Engineer: The target is the ribonuclease P protein component from Mycoplasmatota.

Target sequence: MKKKYRLQKSWEFDAVIKTGKQLVNSYLIMYYESAPNFKIGITVPKKFCNAVKRNYYKRQVKAILHSLGIYNLNFHFVLILRKSFLNLNFQSKHNTTKKLFNKFHEK

Starting nanobody, numbered sequentially: DVQLVESGGGLVQAGGSLRLSCAASGFTVSDNSMYWGRQAPGKGREWVSDISGGSGKTYYASSVKGRFTISRDNAKNTLYLQMNNLKPEDTALYYCVKLAFLPGFDVDFVWGQGTQVTVSS

Predicted starting complex, target first:
Amino acid sequence: MKKKYRLQKSWEFDAVIKTGKQLVNSYLIMYYESAPNFKIGITVPKKFCNAVKRNYYKRQVKAILHSLGIYNLNFHFVLILRKSFLNLNFQSKHNTTKKLFNKFHEK
Amino acid sequence: DVQLVESGGGLVQAGGSLRLSCAASGFTVSDNSMYWGRQAPGKGREWVSDISGGSGKTYYASSVKGRFTISRDNAKNTLYLQMNNLKPEDTALYYCVKLAFLPGFDVDFVWGQGTQVTVSS
Repeated sequence: MKKKYRLQKSWEFDAVIKTGKQLVNSYLIMYYESAPNFKIGITVPKKFCNAVKRNYYKRQVKAILHSLGIYNLNFHFVLILRKSFLNLNFQSKHNTTKKLFNKFHEK
Repeated sequence: DVQLVESGGGLVQAGGSLRLSCAASGFTVSDNSMYWGRQAPGKGREWVSDISGGSGKTYYASSVKGRFTISRDNAKNTLYLQMNNLKPEDTALYYCVKLAFLPGFDVDFVWGQGTQVTVSS
């Protein structure tokens, strides 16, 4: 995922969370805010696993987001992985992430 | 110091109702995303419902949608789960859960001790 598509500043993260706008499913919590460009922060709680595994799970999610073709959305997102997401195989991770973004498009 | 104290569990016949409470201290319930989770005997923890901080928008797992209602009372700083039309498969230890936002773009899920719900057939 290109650096321009990542939330990098604490105030960008805080702004998205403060909107209180979210969509959820059994595996993911997504916060969102209208913005002039696409950015996303992917969060794996540090208590769930070590840094190596957190980076592995983030890479899986980045690959899924790339395949969904969502980089043209004018929104900032914070995507929080529930522990149950980490236990899914890759196809299930892909399907549940896709369903969440389909829900976002329908709203 | 954050505390989450669940109560209201018990033994109930199938088709019955219970209302769970979570008394919170150390933070304001209405400012935080709050959740109910559960763990059935011999199974992993399962997400049940959540209510967003601020807006109060609610969400439900498909297994409980239409039967359970999450709510909060800001004056009492308390989270509730109204459970109607209970089924034996709802038997579980029910947990109140808080989402905490931490420095460095980190989050934590803070769990209470749980309250037991047992549904007999």

All structures and binding outcomes here are computed predictions, not measurements.

What does D50M+Y59L+D106Y do to the nanobody?

Analyst: Binder D50 forms a salt bridge with target R82, while Y59 and D106 hydrogen-bond to the target backbone at Q22 and K46, respectively. Predicted affinity decreases sharply. No reliable pose emerges, possibly because three polar links disappear together.

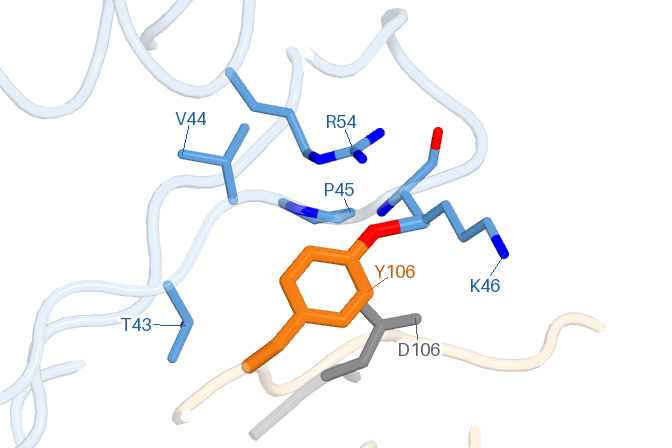
D106Y near target P45, K46 and R54, with the old side chain gray, the new orange and target residues blue. Dashes in these pictures mark polar contacts in a single prediction; the description keeps to bonds found in a majority of the models.

Engineer: What about G53H+Y59T+D108Y?

Analyst: G53 grazes target G20, Y59 lies against target Q22 and V24, and D108 pairs with target K47. This mutant is predicted to bind far worse and has no dependable pose. Losing the ring or the charge pair could contribute.

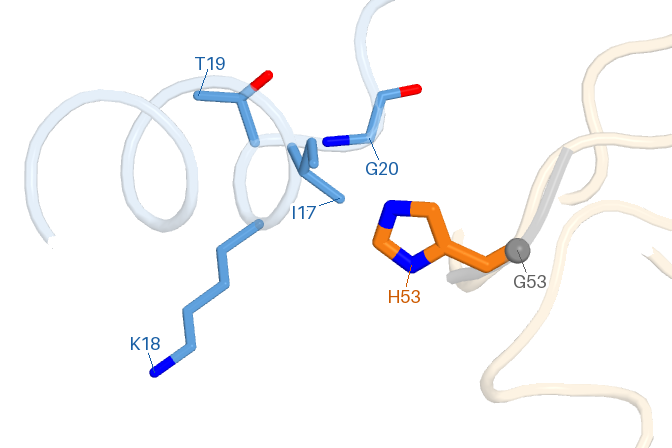
G53H overlaid on the earlier pose, near target T19 and G20.

Engineer: And Y59H+F109S?

Analyst: Y59 holds target Q22 and V24, and F109 rests on target I29 and F48. The predicted loss is large, leaving the placement uncertain. Serine probably cannot cover that hydrophobic patch, though histidine may also cost something.

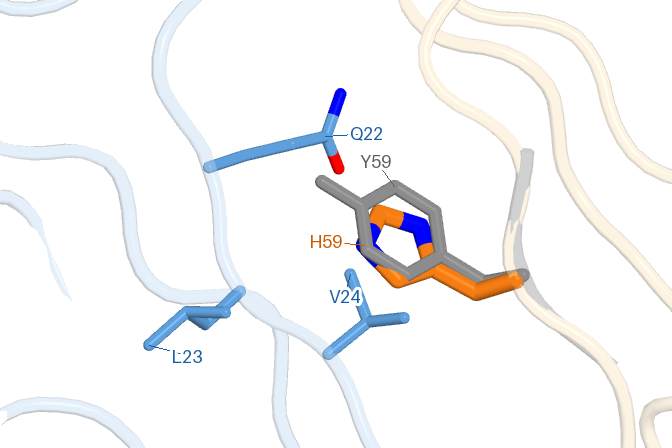
Y59H overlaid on the earlier pose, beside target Q22, L23 and V24.

Engineer: How does F101L+F105M fare?

Analyst: In CDR3, F101 touches target F13, I17 and Y31, while F105 lies along target Q8, K9, S10 and F13. Predicted affinity increases, making this the working design. L101 meets the target helix at D14, I17 and K18, M105 keeps its predecessor's contacts, and binder Y35 gains a hydrogen bond to target Y31. Flexible hydrophobic chains may fit better than rings here, but neither substitution is isolated.

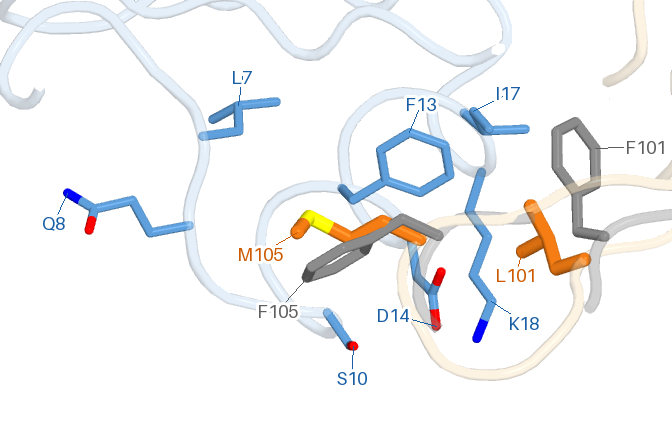
F101L and F105M among target Q8, S10, F13, D14 and I17.

Engineer: What happens with L99W+F109W?

Analyst: L99 contacts target Y31 and I80, and F109 contacts target I29, F48 and I80. The mutant underperforms badly in silico. It finds no convincing pose, suggesting too little room for one or both tryptophans.

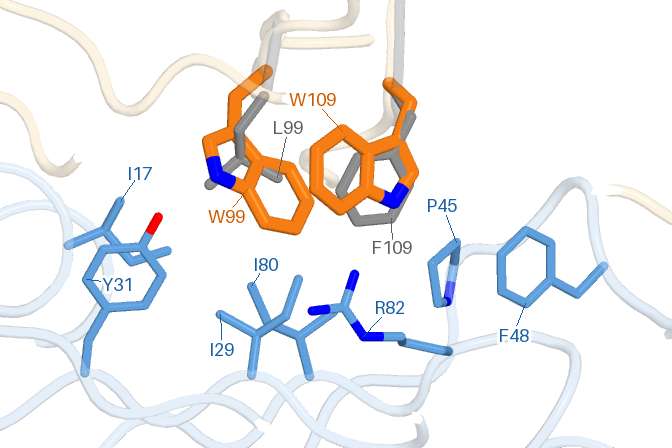
L99W and F109W overlaid on the earlier pose, near target Y31, F48 and I80.

Engineer: And D50E+S52G, in CDR2?

Analyst: D50 currently hydrogen-bonds to target Q22 and touches V24; binder S52 also touches that glutamine. Predicted affinity is essentially unchanged, so the working design stays. E50 forms a salt bridge with target R82, while G52 only brushes target G20 and Q22. The effects may cancel.

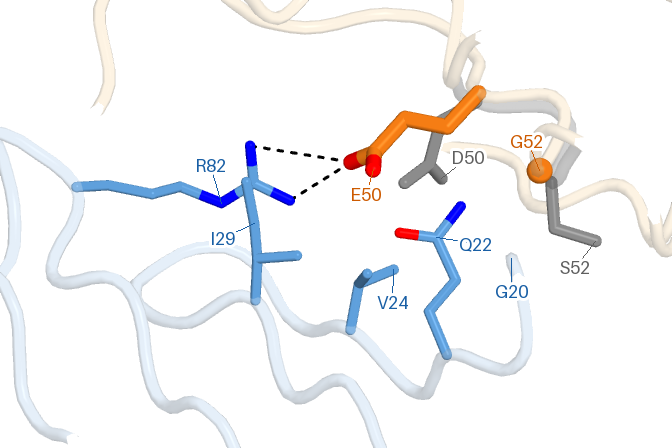
D50E and S52G near target Q22, V24 and R82.

Engineer: What about Y59M+D108W?

Analyst: Y59 covers target Q22 through V24 and bonds to the backbone there; D108 pairs with target K47. A large predicted loss follows, with no trustworthy pose. Methionine lacks the hydroxyl and tryptophan the charge, and either could matter.

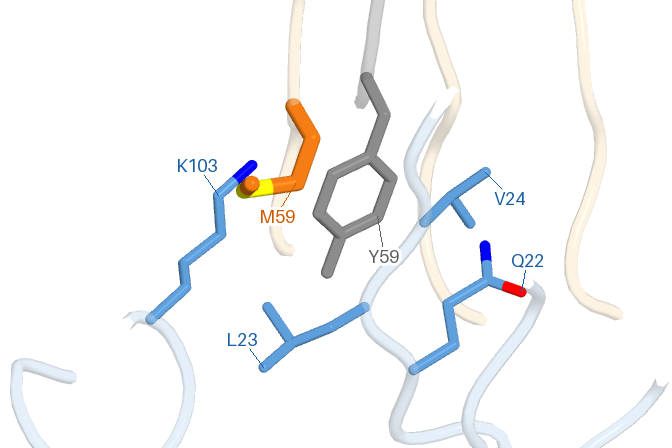
Y59M beside target Q22, L23 and V24.

Engineer: How about Y35R+L101K?

Analyst: Y35, in CDR1, hydrogen-bonds to target Q22 and Y31, and L101 sits against target D14, I17 and K18. Predicted affinity falls steeply, and the pose is unresolved. This lysine-rich target may repel the added positive charges.

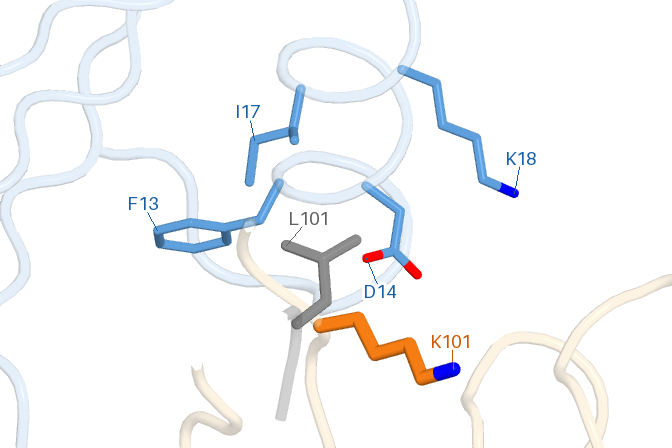
L101K near target D14, I17 and K18.

Engineer: And S33Q+L99F+D106S?

Analyst: S33 hydrogen-bonds to target Y31, L99 touches target Y31 and I80, and D106 bonds to the target's K46 backbone. The mutant is predicted to bind much worse. Crowding around target Y31 is plausible, but there is no firm pose to support it.

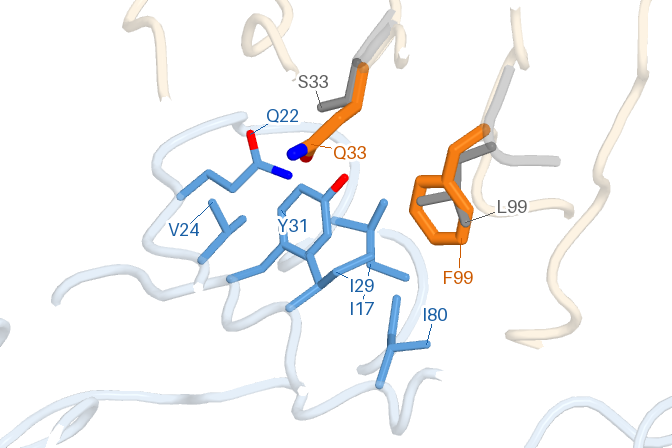
S33Q and L99F overlaid on the earlier pose, near target Q22, Y31 and I80.

Engineer: What does S33D+G104Y do?

Analyst: S33 has that bond to target Y31, and G104 skims target S10. Predicted affinity decreases greatly, with no settled pose. Burying a charge or replacing a flexible loop glycine might be responsible.

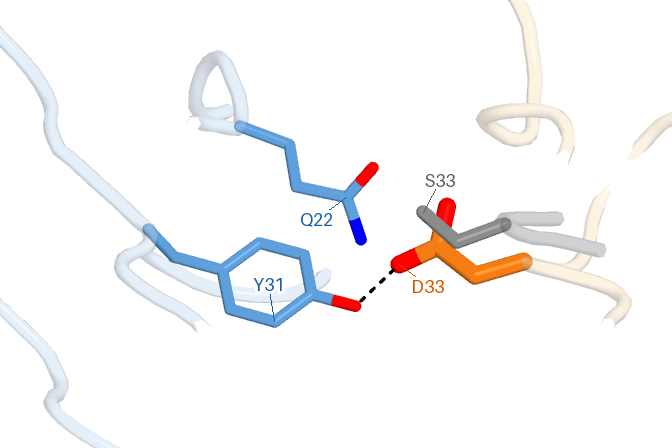
S33D beside target Q22 and Y31.

Engineer: And G53P+L101F?

Analyst: G53 lightly touches target G20, while L101 lies on the target helix around I17. The predicted loss is large and the placement unreliable. The starting design accommodates F101, so proline's rigid backbone is a suspect, though the reversion may contribute.

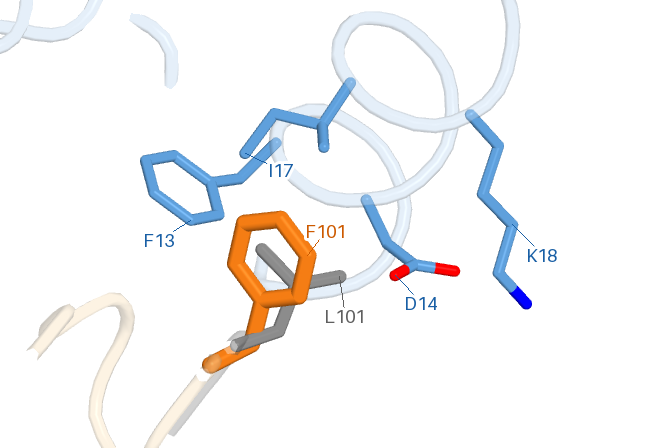
L101F near target F13, D14, I17 and K18.

Engineer: What about S52L+G54Y+L101E?

Analyst: S52 touches target Q22, G54 has no steady partner, and L101 contacts target D14, I17 and K18. This underperforms severely in silico, without a credible pose. Glutamate may sit poorly beside the target's acidic D14 and nonpolar I17.

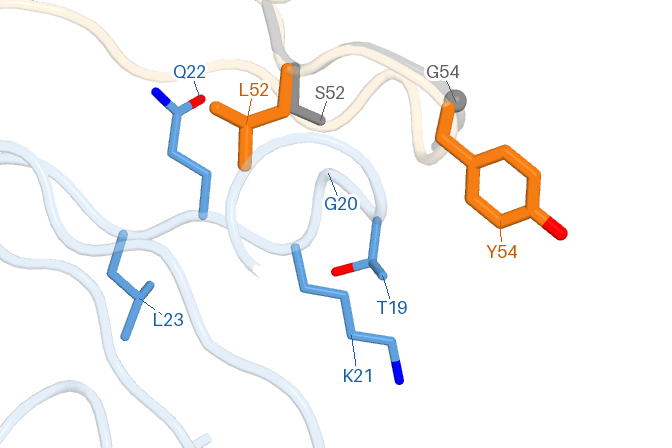
S52L and G54Y overlaid on the earlier pose, near target G20, K21 and Q22.

Engineer: How does S33L+S52L+D106E fare?

Analyst: S33 bonds to target Y31, S52 touches target Q22, and D106 bonds to the target's K46 backbone. The mutant is predicted to bind better and becomes the working design. Both leucines press against target Q22, the binder's G53 backbone bonds to it, and E106 forms a salt bridge with target K46. Together these may outweigh the lost hydrogen bonds from binder Y35 and M105 to target Y31 and T43.

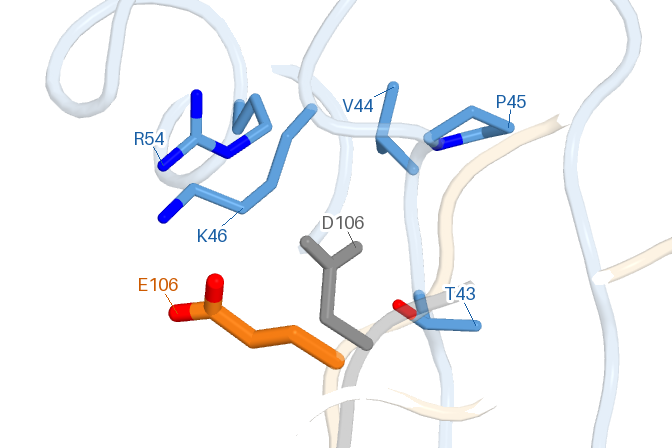
D106E near target P45, K46 and R54.

Engineer: And L52I+L101D?

Analyst: L52 contacts target Q22 and V24, and L101 now spans target F13, D14, I17 and K18. Predicted affinity drops sharply, and no clear pose remains. Every mutant with a charge at binder position 101 fares badly, suggesting a hydrophobic preference, although each carries other substitutions.

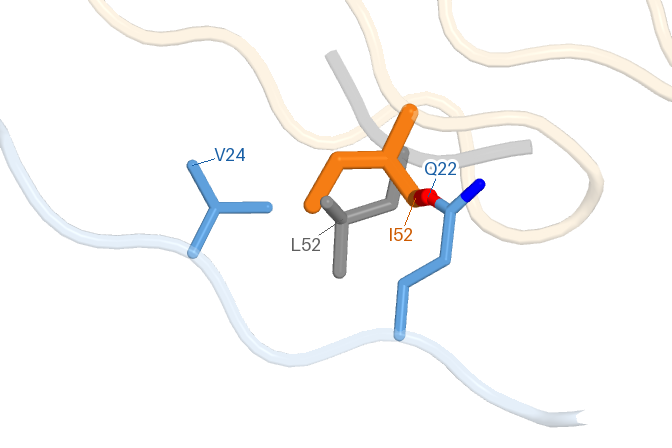
L52I beside target Q22 and V24.

Engineer: What happens with G53A+F109V?

Analyst: G53 bonds through its backbone to target Q22. F109 does likewise to target K47 and touches target P45 and F48. There is a predicted gain, so this becomes the working design. Both bonds persist, V109 also rests against target K47, and D108 gains a bond to the target's K46 backbone. Smaller valine may let CDR3 settle closer, but alanine could share the credit.

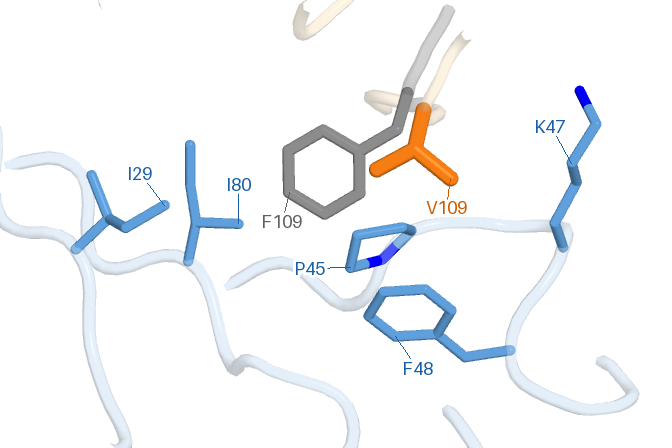
F109V among target P45, K47 and F48.

Engineer: And L52A+V109F?

Analyst: L52 leans on target Q22, and V109 on target P45, K47 and F48. The mutant is predicted to bind far worse. A52 still touches target Q22. F109 reaches target I29 but loses its contact and backbone bond with K47, and binder D108 loses its hold on target K46. The ring may displace the loop, though earlier designs tolerate it, so these contacts only partly explain the size of the loss.

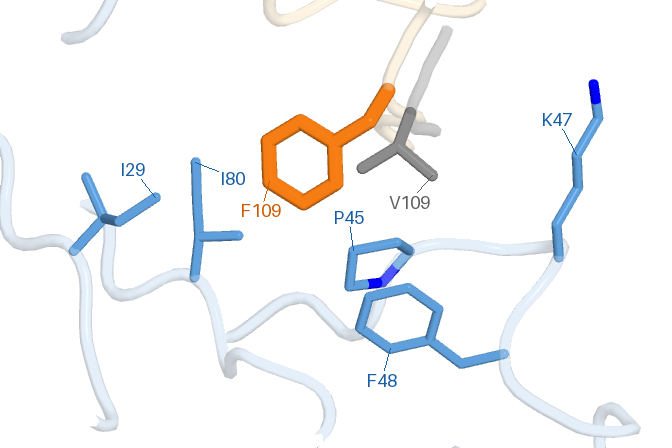
V109F among target I29, P45, K47 and F48.

Engineer: Which design comes out best overall?

Analyst: The one carrying S33L+S52L+G53A+F101L+F105M+D106E+F109V. It is predicted to bind far better than the start, with a confidently modelled interface.

Its sequence: DVQLVESGGGLVQAGGSLRLSCAASGFTVSDNLMYWGRQAPGKGREWVSDILAGSGKTYYASSVKGRFTISRDNAKNTLYLQMNNLKPEDTALYYCVKLALLPGMEVDVVWGQGTQVTVSS

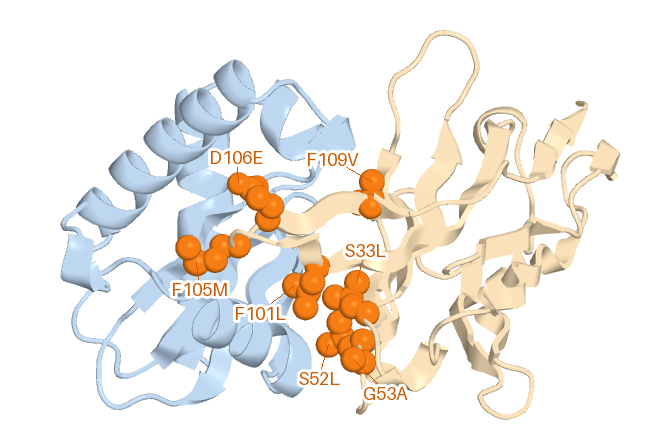
The final complex, with the target pale blue, the binder pale orange and side chains that differ from the start as orange spheres.

Engineer: What does this target want from a binder?

Analyst: The predictions favor medium-sized hydrophobic side chains in CDR3: L99 against target Y31, L101 and M105 around target F13, and V107 and V109 around target P45. Nearby, they favor leucines at binder positions 33 and 52 against target Q22, a small residue at 53 offering a backbone hydrogen bond, and tyrosine at 59 over target V24.

They also favor acids facing the target's basic residues. In the final model, binder D50, E106 and D108 pair with target R82, K58 and K47, respectively, E106 having switched from target K46.

They disfavor charge at binder position 101, aromatic bulk at 99, replacing Y59, and removing those acids. Since every mutant combines substitutions, these preferences are inferred from patterns rather than established for single positions.